Editing a nanobody against a RelE/ParE family toxin

The target is a type II toxin-antitoxin system RelE/ParE family toxin from Cyanophyceae: MPTTLILFYQEKEGDAPVVDWLIELKAKNSQGFANRVGRIRQLHSSGHELRRPSGDYLQDGIYELRAKHRSVQYRIFYFFSGKDIAVLGHSIIKKTSAIPKKDIDLAIKRKKKFEQDPEQHTYRGQITDENSNNY

The starting nanobody, numbered sequentially along its chain: QLQLVESGGGLVQPGGSLRLSCEASGFTVSEGFMYWYRQAPGKQRELVAFITLSGDTNYADSVKGRFTISRDNAKNTVYLQMNSLRPEDTAIYYCVTLQQRGGFGQFYWGKGTPVTVSS

The predicted pose of the binder on its target:
């Protein structure tokens, strides 16, 4: 049963927006961090088969991964690189009923950059202290 | 220790064909994502093609229909069949693998094999 390799988008070294967001969360709210990592693990296990309410298709090859913690709604935008790789490109705290167009456009822009050079745009560090290789 | 060794490059006339080989050691090609990159002198490198763990293939628009990536697990080797070659295909071609280490992906590069397409 193939699992989906999870990659984190990197704009350049030192600038990995979803990673930076998760590391900040880990320091401030361990339950919120575990909640977001749990959704990422669902994506790792399900890949293209991930369905509502956890994930949904948006547009132009961009999908959203949904999380809610203590009444705050979070979105992680991701795209696939072939069937077996999912790349987490952008994240937001959802403050309105609709996702702002600027955030969708940013996710699309990062998808295009990644497709031109996956190696340059892949974060290579660690996020969790656990030795979990489920990603 | 992981190594990737490309071969099969050379000089070829426009319209010709070459087959590049990438022999892997230190891992099994069916356990990694395999890529071909190329870089012409003075240009940015570009992804040419890749093959996933499940065998799905993907190609840059500039090579679709002309190039084919494949692998031979028995020989632990990935190939790039290049047909209908054009002068703009002139570059050093690199075999690259994405491996999962410590929970995240890491990319490893071969030395490259030069391809020149000229009359």
């Amino acid at each position: 049963m193939p699992t989906t390799l999870i990659l984190f988008y990197q704009e350049k070294e030192g600038d990995a927006p979803v990673v930076d967001w998760l590391i900040e969360l880990k320091a401030k709210n361990s339950q919120g961090f575990a909640n977001r990592v749990g959704r990422i693990r669902q994506l790792h296990s399900s890949g293209h088969e991930l369905r509502r309410p956890s994930g949904d298709y948006l547009q132009d090859g961009i999908y959203e991964l949904r999380a809610k913690h203590r009444s705050v709604q979070y979105r992680i935008f991701y795209f696939f690189s072939g069937k077996d790789i999912a790349v987490l490109g952008h994240s937001i705290i959802k403050k309105t009923s609709a996702i702002p167009k600027k955030d969708i456009d940013l996710a699309i822009k990062r998808k295009k950059k990644f497709e031109q050079d996956p190696e340059q745009h892949t974060y290579r560090g660690q996020i969790t202290d656990e030795n979990s290789n489920n990603y | 220790q992981l190594q990737l060794v490309e071969s099969g490059g050379g000089l070829v006339q426009p319209g010709g064909s070459l087959r590049l080989s990438c022999e892997a050691s230190g891992f099994t090609v069916s356990e990694g994502f395999m890529y071909w990159y190329r870089q012409a002198p003075g240009k940015q490198r570009e992804l040419v093609a890749f093959i996933t763990l499940s065998g799905d293939t993907n190609y840059a628009d500039s090579v679709k229909g002309r190039f084919t990536i494949s692998r031979d697990n028995a020989k632990n080797t990935v190939y790039l069949q290049m047909n209908s070659l054009r002068p703009e295909d002139t570059a050093i071609y690199y075999c690259v693998t994405l491996q999962q280490r410590g929970g995240f992906g890491q990319f490893y590069w071969g030395k490259g094999t030069p391809v020149t397409v000229s009359s």

All structures and binding effects here are computed predictions, not experimental findings.

1. Is Leu98Asp, in the binder's CDR3, likely to make it stickier toward the target? No, it is predicted to be far less sticky, and the starting design remains the running best. Leu98 rests against the target's Leu5 and Leu7, two nonpolar strand residues. The variant has no reliable pose to inspect, but burying a charged carboxylate against leucines is probably costly.

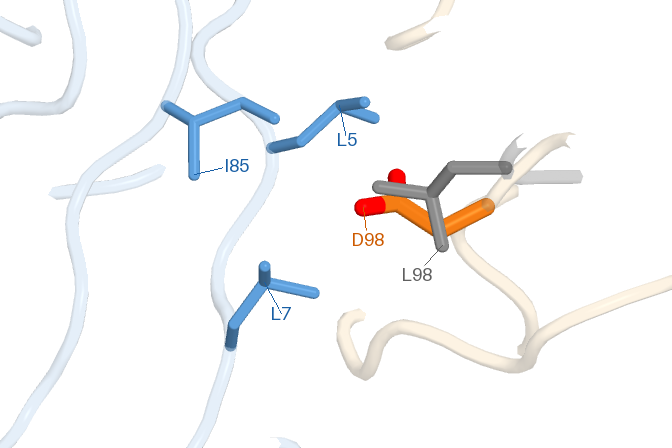
Leu98Asp, with the old side chain in gray, the new one in orange, and target Leu5, Leu7 and Ile85 in blue. Here and below, any dashes link polar atoms that lie close in one sampled model; only those that persist from model to model count as bonds in the text.

2. Does Phe107His, also in CDR3, reduce how well the binder holds onto the target? Yes, the predicted hold is reduced, so the edit is dropped. Phe107 lies against the target's Pro118, Glu119 and Thr122, while the histidine variant cannot be placed with confidence. Aromatic rings often stack well on proline, and a smaller, more polar ring may do so less effectively.

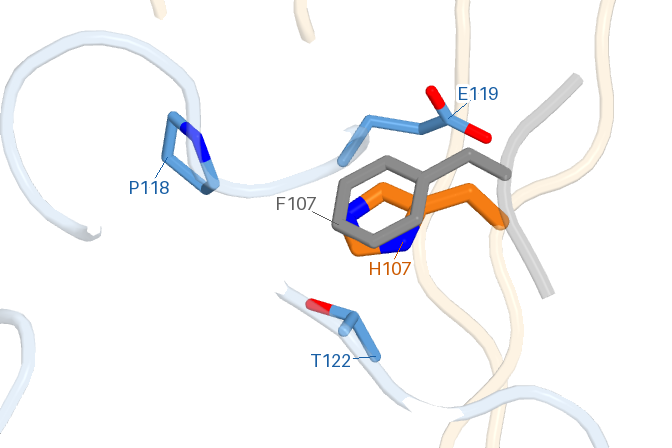
Phe107His beside target Pro118, Glu119 and Thr122.

3. Hypothetically, would Phe107Leu make binding worse or better? Far worse, in the prediction, so Phe107 stays. No dependable pose shows what becomes of the contacts with target Pro118, Glu119 and Thr122. Leucine is nonpolar but has no flat ring, which suggests that this site needs the shape of phenylalanine as well as its greasiness.

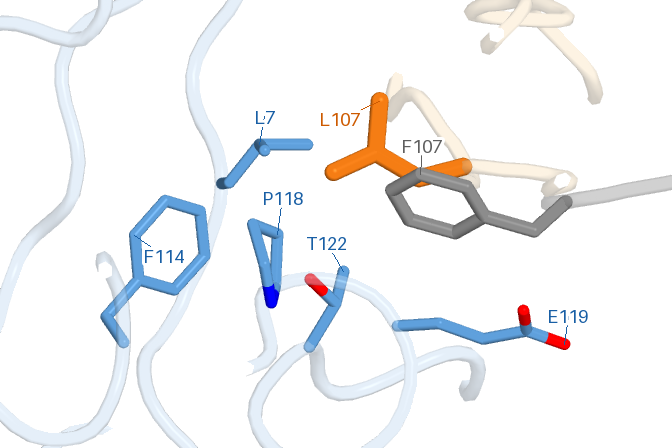
Phe107Leu with target Leu7, Phe114, Pro118, Glu119 and Thr122.

4. Briefly: what do Tyr35His in CDR1 and Gly103Lys in CDR3 do to binding? Together they are predicted to impair it greatly, and neither is kept. Beforehand, Tyr35 only grazes target Ile85, and Gly103 brushes target Ser132, Asn133 and Tyr135. Afterward the pose is uncertain. Such faint contacts do not explain the loss, and either edit could be responsible.

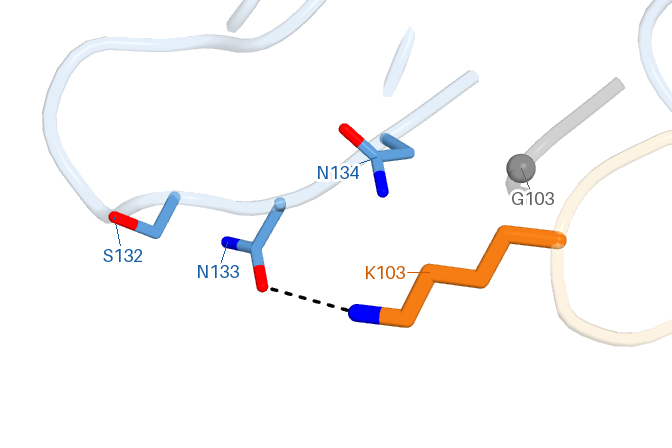
Gly103Lys near target Ser132, Asn133 and Asn134.

5. Are Thr52Ser and Leu53Arg, both in CDR2, likely to make the binder stickier? Yes, it is predicted to be stickier, and this variant becomes the running best. Ser52 keeps threonine's hydrogen bond to target Asp84 but gives up its packing there. Where Leu53 hardly reaches Asp84, Arg53 makes a hydrogen bond to the backbone of target Thr3. The binder's Phe50 also gains contact with target Ile85. A long hydrogen bond donor may suit these loops, but the two edits cannot be credited separately.

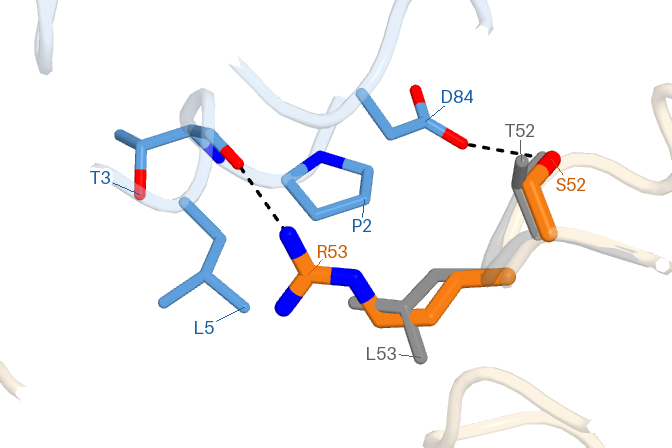
Thr52Ser and Leu53Arg with target Pro2, Thr3, Leu5 and Asp84.

6. Does Phe104Thr, in CDR3, loosen the binder's hold? No, the modelled hold becomes firmer, and the edit joins the running best. Phe104 lies against target Phe8, Gly125, Gln126 and Ile127. Thr104 instead touches target Arg124 and hydrogen bonds to the backbone of Tyr123. Elsewhere, binder Asp56 gains contact with target Gly82, while binder Leu98 loses target Leu7. A smaller side chain may fit more comfortably along this largely polar target loop.

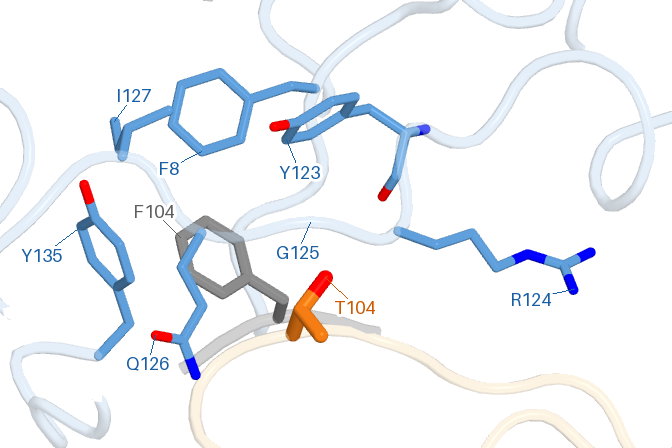
Phe104Thr with target Phe8, Tyr135 and the stretch from Tyr123 to Ile127.

7. Would Leu98Val make this binder worse or better at binding? Neither, with predicted binding about the same, so the running best keeps leucine. Both side chains touch target Leu5, suggesting that a shorter aliphatic group can do the job. Changes elsewhere may offset each other: for example, binder Gln100 gains a hydrogen bond to the backbone of target Ile6, while binder Arg45 loses its salt bridge to target Asp117.

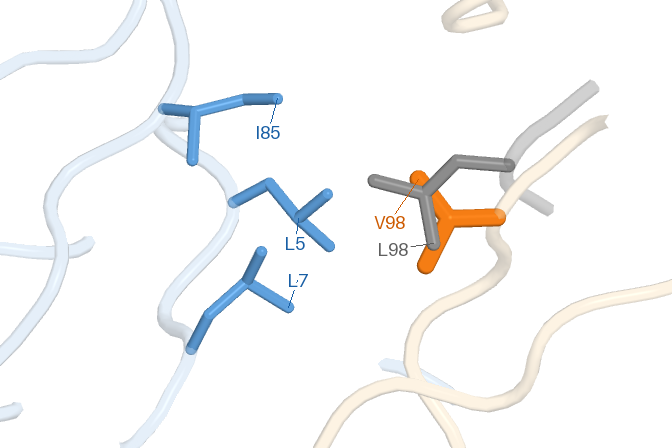
Leu98Val beside target Leu5, Leu7 and Ile85.

8. In short, how does Phe107Arg affect binding? It is predicted to impair it severely, and Phe107 is retained. The ring's neighbors are still target Pro118, Glu119 and Thr122. Arginine could in principle pair with that glutamate, but no trustworthy pose emerges. Taken with histidine and leucine, this points to a need for an aromatic ring, since histidine, the only replacement that has one, loses least.

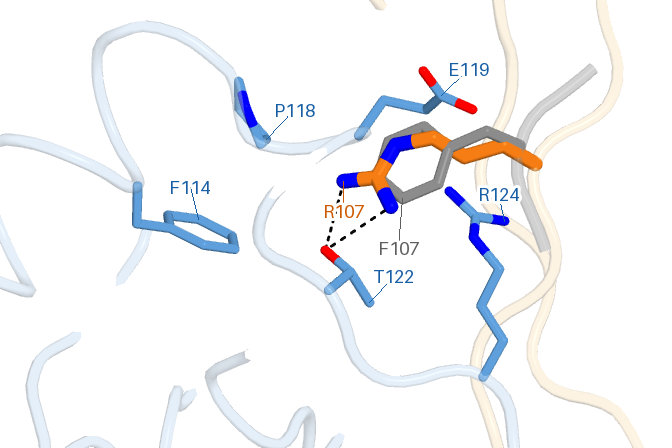
Phe107Arg with target Phe114, Pro118, Glu119, Thr122 and Arg124.

9. Is Gly105Pro, in CDR3, likely to make the binder stickier? Yes, it is expected to be stickier, and proline enters the running best. Glycine only skims target Leu7 and Arg124, whereas the proline ring settles against both and against Thr122. The gain comes even though binder Thr104 loses its hydrogen bond to the backbone of target Tyr123. Proline probably fills space that glycine leaves empty, and it may also stiffen the binder's loop.

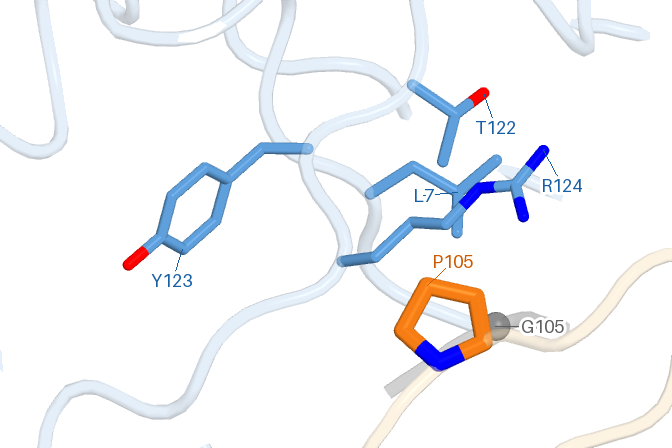
Gly105Pro with target Leu7, Thr122, Tyr123 and Arg124.

10. Does Arg53Phe, in CDR2, weaken the hold on the target? No, the predicted hold is essentially unaffected, and Arg53 stays. Arginine touches target Pro2 and Asp84 and hydrogen bonds to the backbone of Thr3. Phenylalanine touches target Leu5 and Asp84, while binder Phe33 loses contact with both. Either residue at position 53 bonds to Asp84 through its own backbone, which may help explain why such different side chains are tolerated.

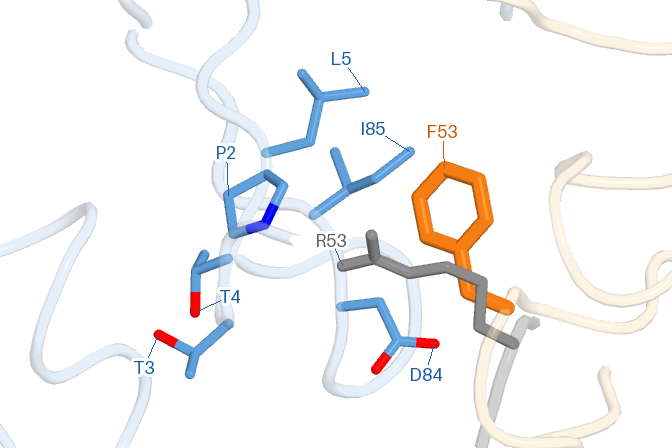
Arg53Phe among target Pro2, Thr3, Thr4, Leu5, Asp84 and Ile85.

11. Hypothetically, would Leu98Phe make binding worse or better? Worse, as computed, so the edit is set aside. Leucine touches only target Leu5 at this stage, while phenylalanine reaches Leu5, Leu7 and Ile85, so the contacts alone do not explain the drop. With valine tolerated and aspartate strongly disfavored, a reasonable inference is that this spot suits a modest nonpolar side chain and that a ring crowds it.

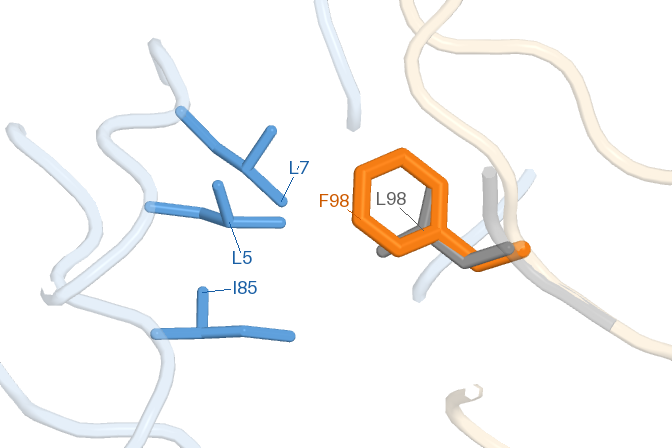
Leu98Phe beside target Leu5, Leu7 and Ile85.

12. Briefly: Gly32Ala, in CDR1, and binding? No appreciable effect is predicted, and the running best keeps glycine. Neither residue makes a lasting contact with the target, so the added methyl group presumably has little to gain or disturb.

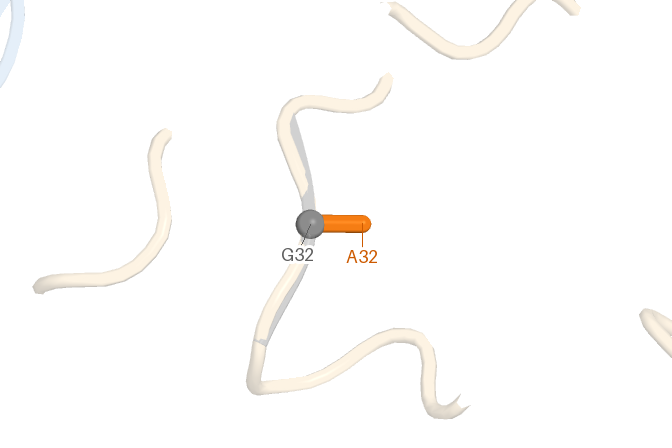
Gly32Ala, with no target residue near enough to be drawn.

13. Is Thr104Leu likely to make the binder stickier? No, predicted stickiness is about unchanged, so Thr104 remains. Threonine now lies along target Arg124, Gly125 and Gln126. Leucine keeps the latter two, and binder Ser52 gains packing against target Asp84. Because leucine does as well here, the gain in round 6 may owe more to removing the bulky ring than to adding a hydroxyl.

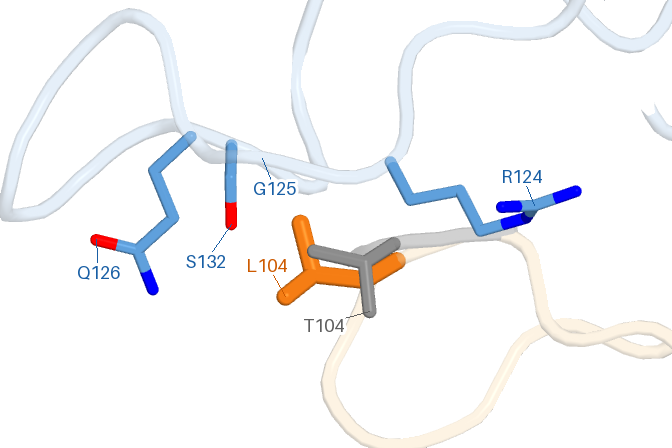
Thr104Leu with target Arg124, Gly125, Gln126 and Ser132.

14. Do Phe33Val in CDR1 and Leu98Pro in CDR3 reduce the binder's hold? Yes, the predicted hold is greatly reduced, and both are discarded. Phe33 covers target Leu5, Asp84 and Ile85, whereas Val33 meets Gly82 and Ile85. Position 98 trades target Leu5 for Ile85. Among other shifts, binder Tyr37 loses its hydrogen bond to target Asp117 and bonds to the backbone of Glu115, while binder Tyr35 moves from target Pro118 to Ser81 and Gly82. Uncovering Leu5 or constraining the backbone with proline could unsettle the interface, but this round cannot apportion the blame.

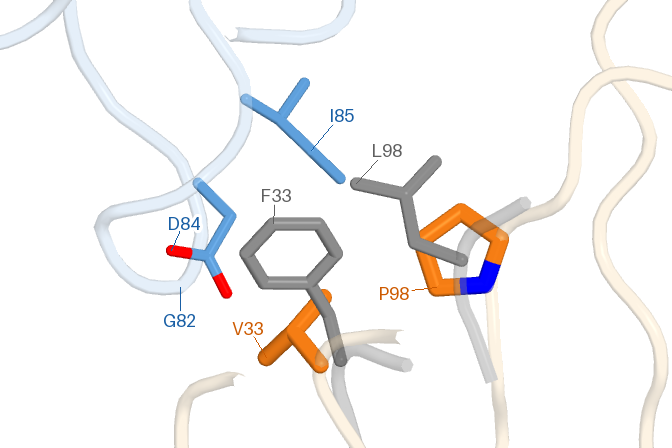
Phe33Val and Leu98Pro near target Gly82, Asp84 and Ile85, with the old binder laid onto the new pose.

15. Would Phe50Leu in CDR2 and Pro105Asn in CDR3 make binding worse or better? Neither, as predicted binding is about level, and the running best stands. Phe50 rests on target Ser81, while Leu50 only brushes Ser81 and Gly82. Asn105 loses proline's contact with target Leu7 and keeps Thr122 and Arg124. It adds a hydrogen bond to the backbone of Tyr123 and a backbone-to-backbone bond with Arg124. Binder Leu98 also switches from target Leu5 to Leu7. New hydrogen bonds may balance lost packing, or each edit may be neutral alone.

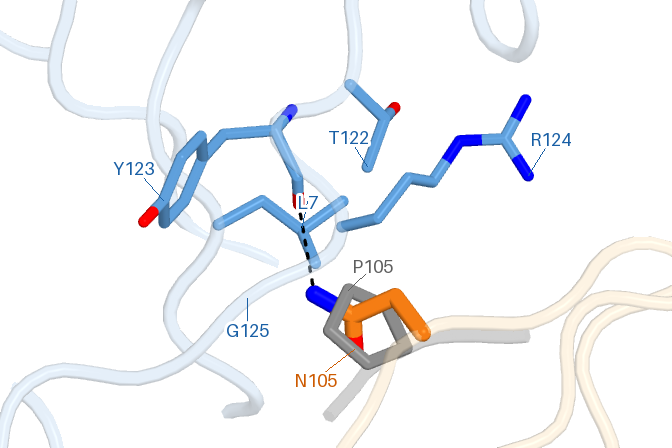
Pro105Asn with target Leu7 and the stretch from Thr122 to Gly125.

The best design overall comes from round 9 and carries Thr52Ser, Leu53Arg, Phe104Thr and Gly105Pro. It is predicted to bind far better than the starting nanobody, and its interface is modelled with confidence.

Its sequence: QLQLVESGGGLVQPGGSLRLSCEASGFTVSEGFMYWYRQAPGKQRELVAFISRSGDTNYADSVKGRFTISRDNAKNTVYLQMNSLRPEDTAIYYCVTLQQRGGTPQFYWGKGTPVTVSS

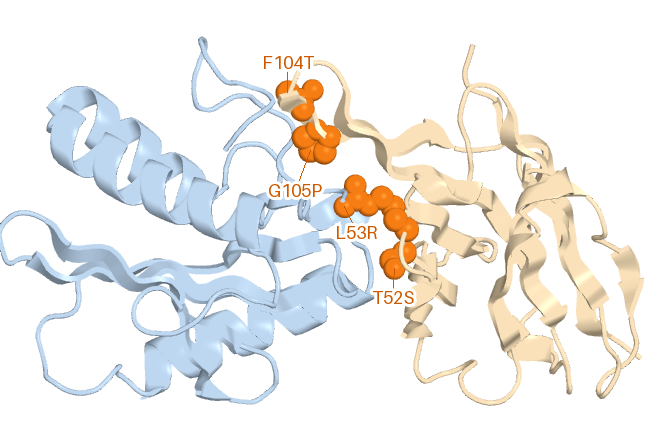
The whole final complex, with the target in pale blue, the binder in pale orange, and side chains that differ from the start as orange spheres.

What does this target want from a binder? The predictions favor phenylalanine at binder position 107, against target Pro118, Glu119 and Thr122. They also favor leucine or valine at 98, which joins binder Phe33 in covering target Leu5. Along the target loop from Thr122 to Gln126, they prefer threonine or leucine at 104 and proline at 105, where asparagine is tolerated when paired with Phe50Leu.

Polar contacts complete the modelled interface. Binder Ser52, Ser54 and the backbone at 53 hydrogen bond to target Asp84, with either arginine or phenylalanine acceptable at 53. The binder's framework residues Tyr37, Arg45 and Trp109 engage the acidic patch of target Asp117 and Glu119, though no round tests them.

The predictions disfavor aspartate or a bulky ring at 98, phenylalanine at 104, and histidine, leucine or arginine at 107. They also count against Tyr35His with Gly103Lys, and Phe33Val with Leu98Pro, each judged only as a pair.